Student: How does a nanobody grip a surface where exposed strands mix hydrophobic side chains with polar groups, and both kinds of charge lie nearby? That is the problem on this helix-turn-helix domain-containing protein from Pseudomonas.

The target: MRTTQSRFIAGVEVACLKKACTMESGGSAQRRQLLEWMRNRGPIDTITARRDLNILMPASRIKELKNQGYSFHTQRITITDEQGRSHSNIALYTLIGEPAGKVAA

The starting nanobody: EVKLVESGGGLVQPGGSLRLSCAASGRFRRIYLTGWYRQTPGKQRDLVAGIEDDGTTFYGDSVKGRFTISRDNTKNTVYLQMNSLKPEDTAVYYCAALGAPETTGSLEWYWGQGTQVTVSS

Modelled complex:
Amino acid sequence: MRTTQSRFIAGVEVACLKKACTMESGGSAQRRQLLEWMRNRGPIDTITARRDLNILMPASRIKELKNQGYSFHTQRITITDEQGRSHSNIALYTLIGEPAGKVAA
Amino acid sequence: EVKLVESGGGLVQPGGSLRLSCAASGRFRRIYLTGWYRQTPGKQRDLVAGIEDDGTTFYGDSVKGRFTISRDNTKNTVYLQMNSLKPEDTAVYYCAALGAPETTGSLEWYWGQGTQVTVSS
Repeated sequence: MRTTQSRFIAGVEVACLKKACTMESGGSAQRRQLLEWMRNRGPIDTITARRDLNILMPASRIKELKNQGYSFHTQRITITDEQGRSHSNIALYTLIGEPAGKVAA
Repeated sequence: EVKLVESGGGLVQPGGSLRLSCAASGRFRRIYLTGWYRQTPGKQRDLVAGIEDDGTTFYGDSVKGRFTISRDNTKNTVYLQMNSLKPEDTAVYYCAALGAPETTGSLEWYWGQGTQVTVSS
């Protein structure tokens, strides 16, 4: 309602910074977010991962998931953004396999 | 407006075959990927098969070697040939396409309503 400088709410600012740092420092959380997206909503492209999941380096997270035994199909696409600018060679990732190390025999 | 309509689902005996169809209509600027997903009650949707705009195909691990995705551009239709069906293939099968509509340019997923496949011994 009223716009107020946040310097008088230092405790709230500190708590928010701690939460934000915890959320951003969690590579495990980001890998979980990608898996949940791909299981429930389908493939994800790099631009969407940055915008909607706040994952700055989606390719690194995908590489880490591959090292954990997950399999992906990668397609390269050209996306036109809302400003009409083309972005070529954008990776689109599809989850095609999960680690077989459980009980798959 | 983009529409996907699945057909070809039904009841089949184990070891049998079915062919699913997904007809796409409406105005697409680009379709990058068309595919099939399946979902059983209480589980997440699993990728079954996908076909890229250039014809490259890929498959989920559980169906590789048994299912084949193909496309007929003259009919704007994508097919899923399902052979050697097993009871665990019982699910609702959804056609999905990733594309950009003419007016916005943003990537959007389009999903069909789903078609039931039941493999009953």

Tutor: It has to cover nonpolar patches while giving buried polar groups partners. Every structure and outcome here reflects a computer prediction of the interface, and none is a measurement. Numbering runs sequentially along each chain, following no antibody scheme.

Student: What does D to A at binder position 53, in CDR2, do?

Tutor: It is predicted to be tolerated. D53 only grazes target Q75, and alanine makes no lasting contact, so the carboxylate seems dispensable. The start remains the incumbent, our best design so far.

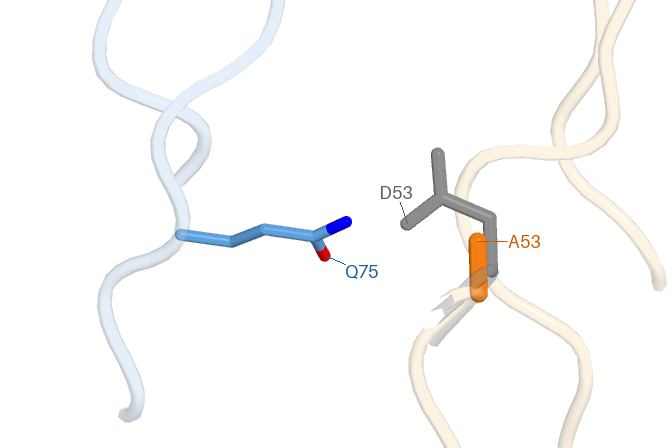
D to A at position 53 near target Q75, with the old side chain gray, the new one orange and target residues blue. The close-ups each come from a single predicted structure, whose polar contacts are dashed; the discussion ignores those that don't recur across predictions.

Student: And Y to T at position 32, in CDR1, with F to N at 58, in CDR2?

Tutor: A large predicted loss. Binder Y32 lies against target I77 and T78 and makes backbone-mediated hydrogen bonds with Q75 and T78, while binder F58 covers target H73, T94 and I96. This candidate cannot be placed reliably, and alone it cannot apportion blame.

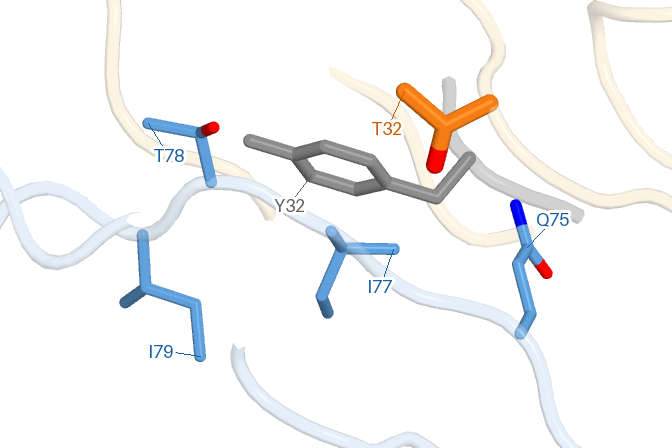
Y to T at position 32, overlaid on the earlier pose, with target Q75, I77, T78 and I79.

Student: What about L to V at position 107, in CDR3?

Tutor: It comes out behind in the prediction. Leucine rests against target D45 and I79, whereas valine only skims I79 and T80. The shorter side chain probably fits this patch less closely.

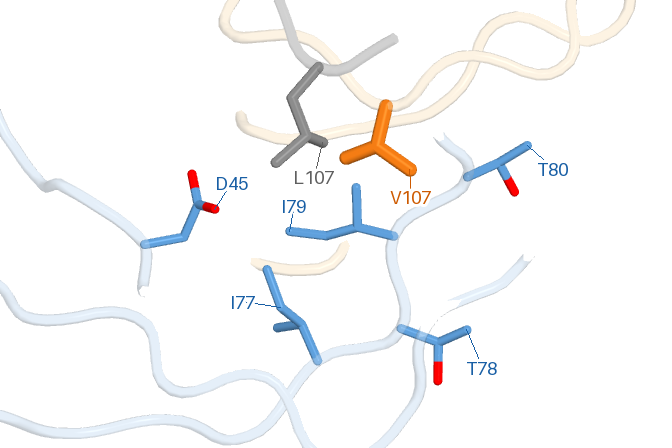
L to V at position 107, with target D45, I79 and T80.

Student: L to Y at position 33, in CDR1?

Tutor: That is predicted to weaken binding greatly. Leucine lightly touches target P43, Q75, L92 and T94; with tyrosine, no dependable arrangement emerges. Perhaps the larger ring lacks room.

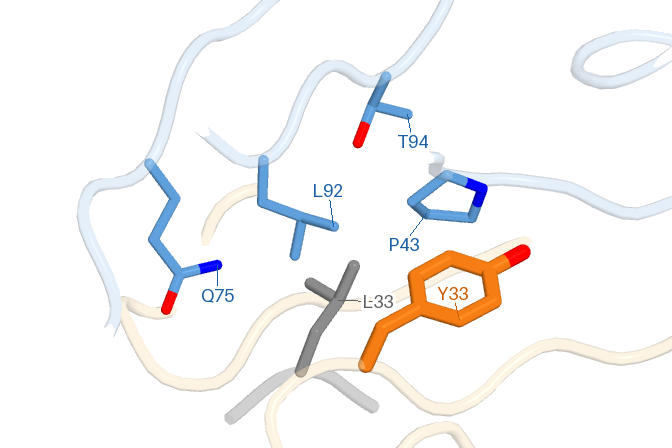
L to Y at position 33, with target P43, Q75, L92 and T94.

Student: Suppose Y to F at position 32 accompanies F to L at 58.

Tutor: The pair is predicted to be very damaging. Position 32 loses its hydroxyl, and 58 loses the ring that meets target H73, T94 and I96. Both new residues are hydrophobic, yet the binder's placement becomes uncertain.

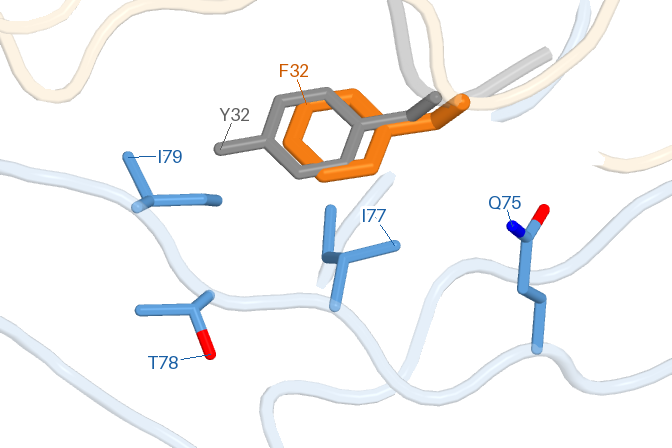
Y to F at position 32, with target Q75, I77, T78 and I79.

Student: And F to N at position 58 alone?

Tutor: A large predicted loss, with no trustworthy binding geometry. This replacement is therefore harmful without any change at 32. A small polar amide presumably cannot cover target H73, T94 and I96 as a broad ring does.

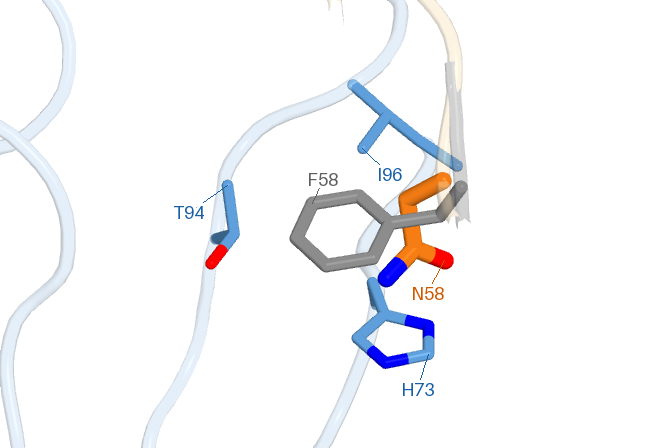
F to N at position 58, overlaid on the earlier pose, with target H73, T94 and I96.

Student: How about Y to L at position 32?

Tutor: It comes out level in the prediction, so the incumbent stays. Leucine keeps the backbone hydrogen bond to target Q75 and the packing against I77. It loses target T78, but binder R30 now bonds to that residue's backbone, which may compensate.

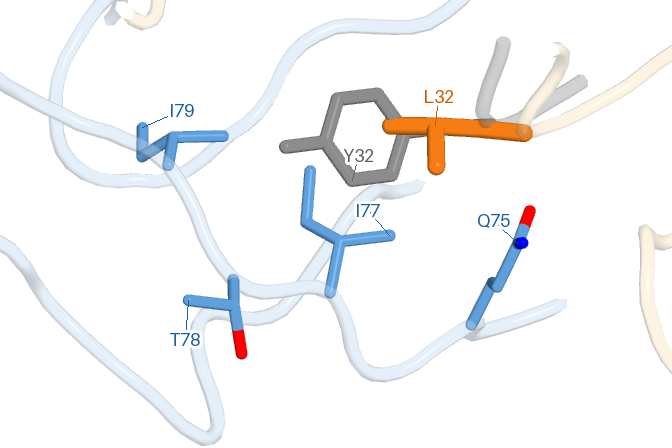
Y to L at position 32, with target Q75, I77 and T78.

Student: In CDR3, what of G to Y at position 105 with S to R at 106?

Tutor: A predicted gain, and this candidate becomes the incumbent. Both old residues brush target T80, and the serine also E82. Now binder Y105 packs against T80, while R106 forms salt bridges with target D52 and E82, despite the target's positive R51 nearby. Packing and charge pairing may both help; their effects are not separated.

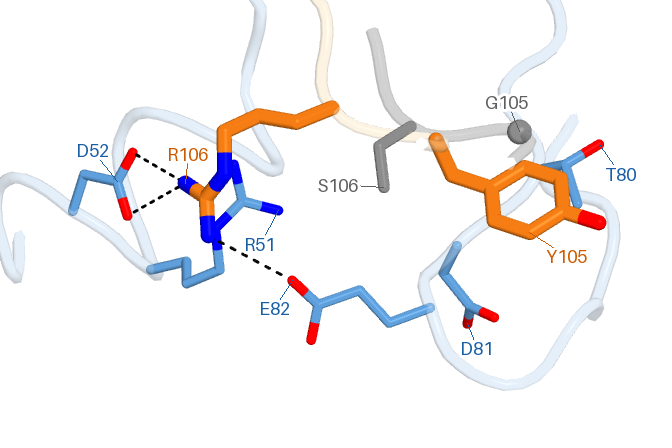
G to Y at position 105 and S to R at 106, with target R51, D52, T80 and E82.

Student: From there, F to N at position 58 with Y to S at 105?

Tutor: It falls far behind in the prediction, without a credible docking position. Two rings that touch the target are gone. Since N58 is harmful alone in the starting design, this says little about binder Y105.

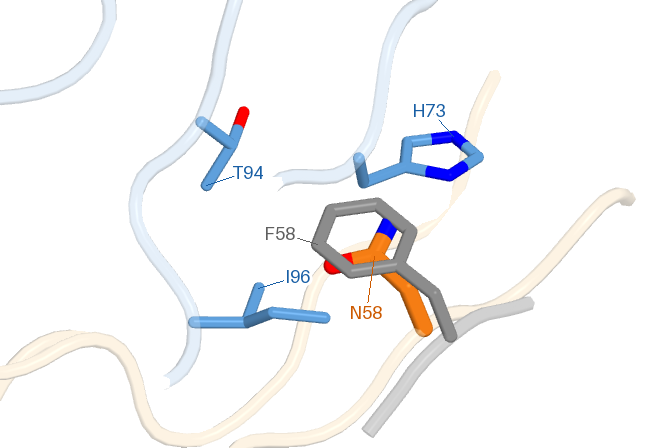
F to N at position 58, with target H73, T94 and I96.

Student: What about F to H at position 58 with L to T at 107?

Tutor: Binding is predicted to weaken sharply, and the new contacts cannot be assigned. Histidine offers target H73, T94 and I96 a smaller, more polar ring, and threonine offers I79 less hydrocarbon. Either could be responsible.

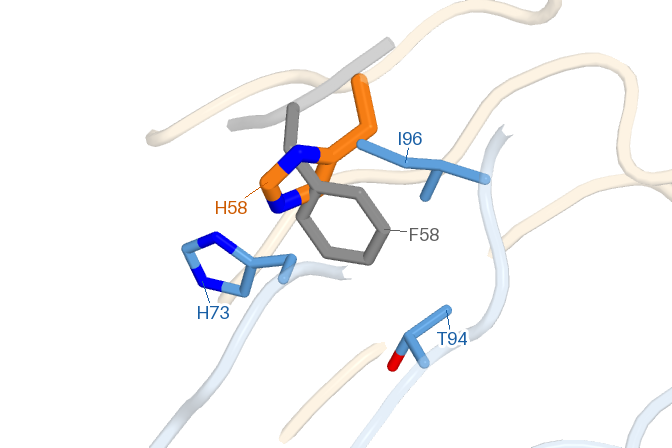
F to H at position 58, with target H73, T94 and I96.

Student: And L to P at position 107?

Tutor: That is predicted to be advantageous and is carried forward. Proline meets target I79 as leucine does, while binder Y32 stops packing against target T78, so the contacts don't explain the gain. Proline might stiffen the loop in a useful shape.

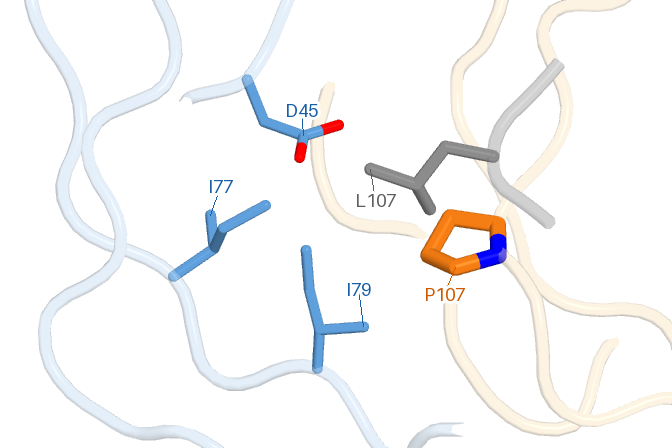
L to P at position 107, with target D45, I77 and I79.

Student: What happens with R to E at position 106?

Tutor: A large predicted loss. Glutamate pairs with target R51, but the bridge to target D52 disappears, and binder W109 loses its packing against target G42. The nearby acidic residues may suit a positive side chain better: one salt bridge need not substitute for another.

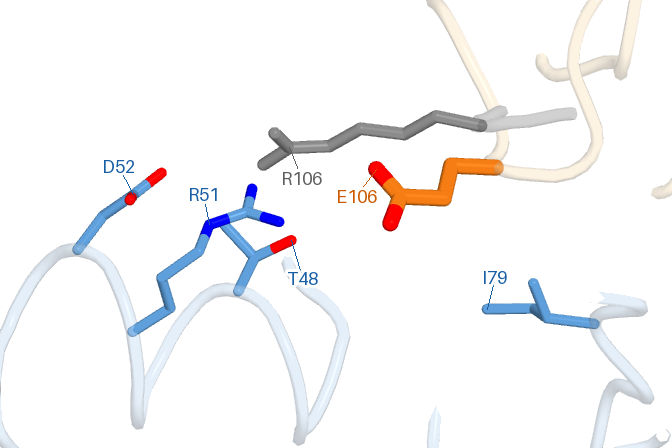
R to E at position 106, with target T48, R51, D52 and I79.

Student: E to I at position 52, in CDR2?

Tutor: It is predicted to be severely damaging. Glutamate hydrogen-bonds to target H73 and lies against Q75. Isoleucine touches both and T94, but cannot make that bond, and the binder shifts. Although binder D54 takes over bonding to H73, binder Y32 loses its bond to target T78, and framework Q44 and L47 lose target R39 and T94, respectively. The glutamate seems to help align the interface.

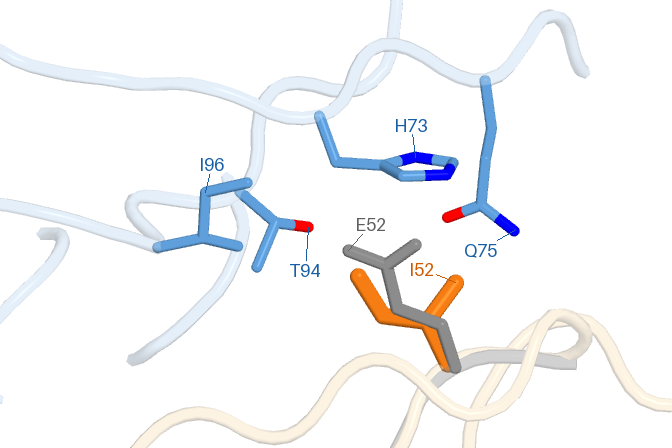
E to I at position 52, with the old binder overlaid on the new pose beside target H73, Q75 and T94.

Student: And W to T at position 109, in CDR3?

Tutor: This replacement is predicted to strengthen binding, giving a new incumbent. Tryptophan lies over target G42 and P43; threonine instead hydrogen-bonds to the backbone of target R41, and binder L98 gains packing against P43. Together these plausibly outweigh the lost ring.

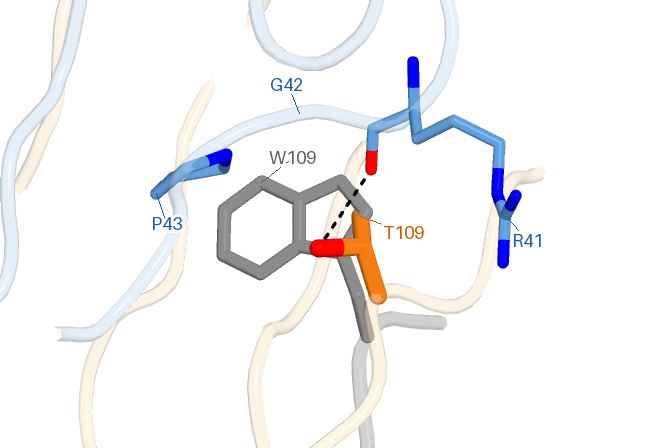
W to T at position 109, with target R41, G42 and P43.

Student: L to H at position 98, also in CDR3?

Tutor: The prediction is essentially unchanged, so leucine stays. Histidine touches the same target residues, P43 and L92, and binder T109 gains contact with P43. This spot apparently accepts some polarity.

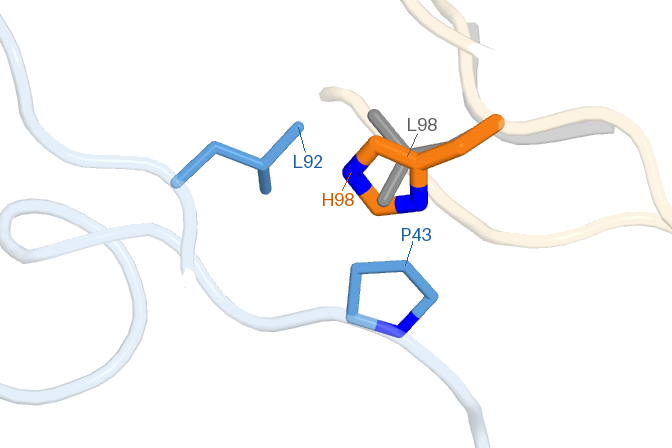
L to H at position 98, with target P43 and L92.

Student: What about T to N at position 34, in CDR1?

Tutor: It is predicted to be neutral and is not kept. Neither residue steadily touches the target. The backbone hydrogen bond between binder D61 and target I96 disappears without evident cost.

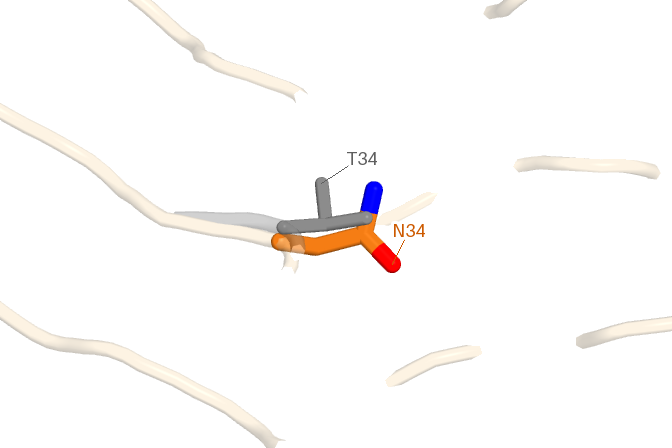
T to N at position 34, with no target residue close enough to draw.

Student: Which design is best overall?

Tutor: The one carrying Y105, R106, P107 and T109, which comes out far ahead of the start in the prediction, with a confidently modelled interface. In it, Y105 rests against target D81 and E82, and R106 keeps its bridge to target D52.

Its sequence: EVKLVESGGGLVQPGGSLRLSCAASGRFRRIYLTGWYRQTPGKQRDLVAGIEDDGTTFYGDSVKGRFTISRDNTKNTVYLQMNSLKPEDTAVYYCAALGAPETTYRPETYWGQGTQVTVSS

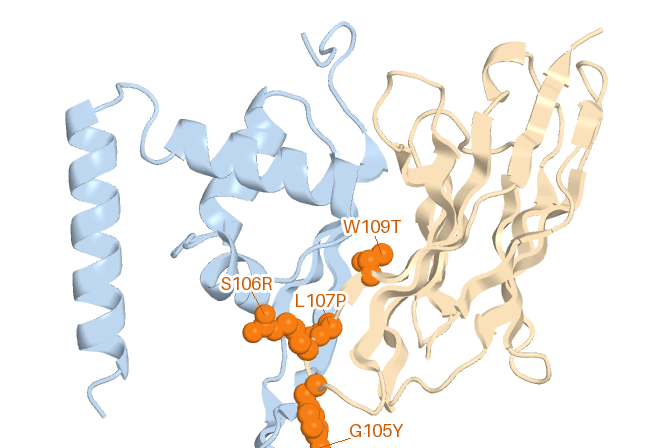
The whole final complex, with the target pale blue, the binder pale orange and side chains that differ from the start as orange spheres.

Student: So what does this target want from a binder?

Tutor: The predictions favor phenylalanine at 58 over target H73, T94 and I96, and a hydrogen-bonding glutamate at 52 facing H73. Position 32 can meet target Q75 and I77 with tyrosine or leucine. In CDR3, they favor tyrosine at 105 together with a positive residue at 106 near target D52, proline at 107 against target I79, and a small hydrogen-bonding residue at 109 by the target R41 backbone. Positions 34, 53 and 98 show some latitude. The predictions argue against giving up F58, and against tyrosine at 33, isoleucine at 52, glutamate at 106 or valine at 107.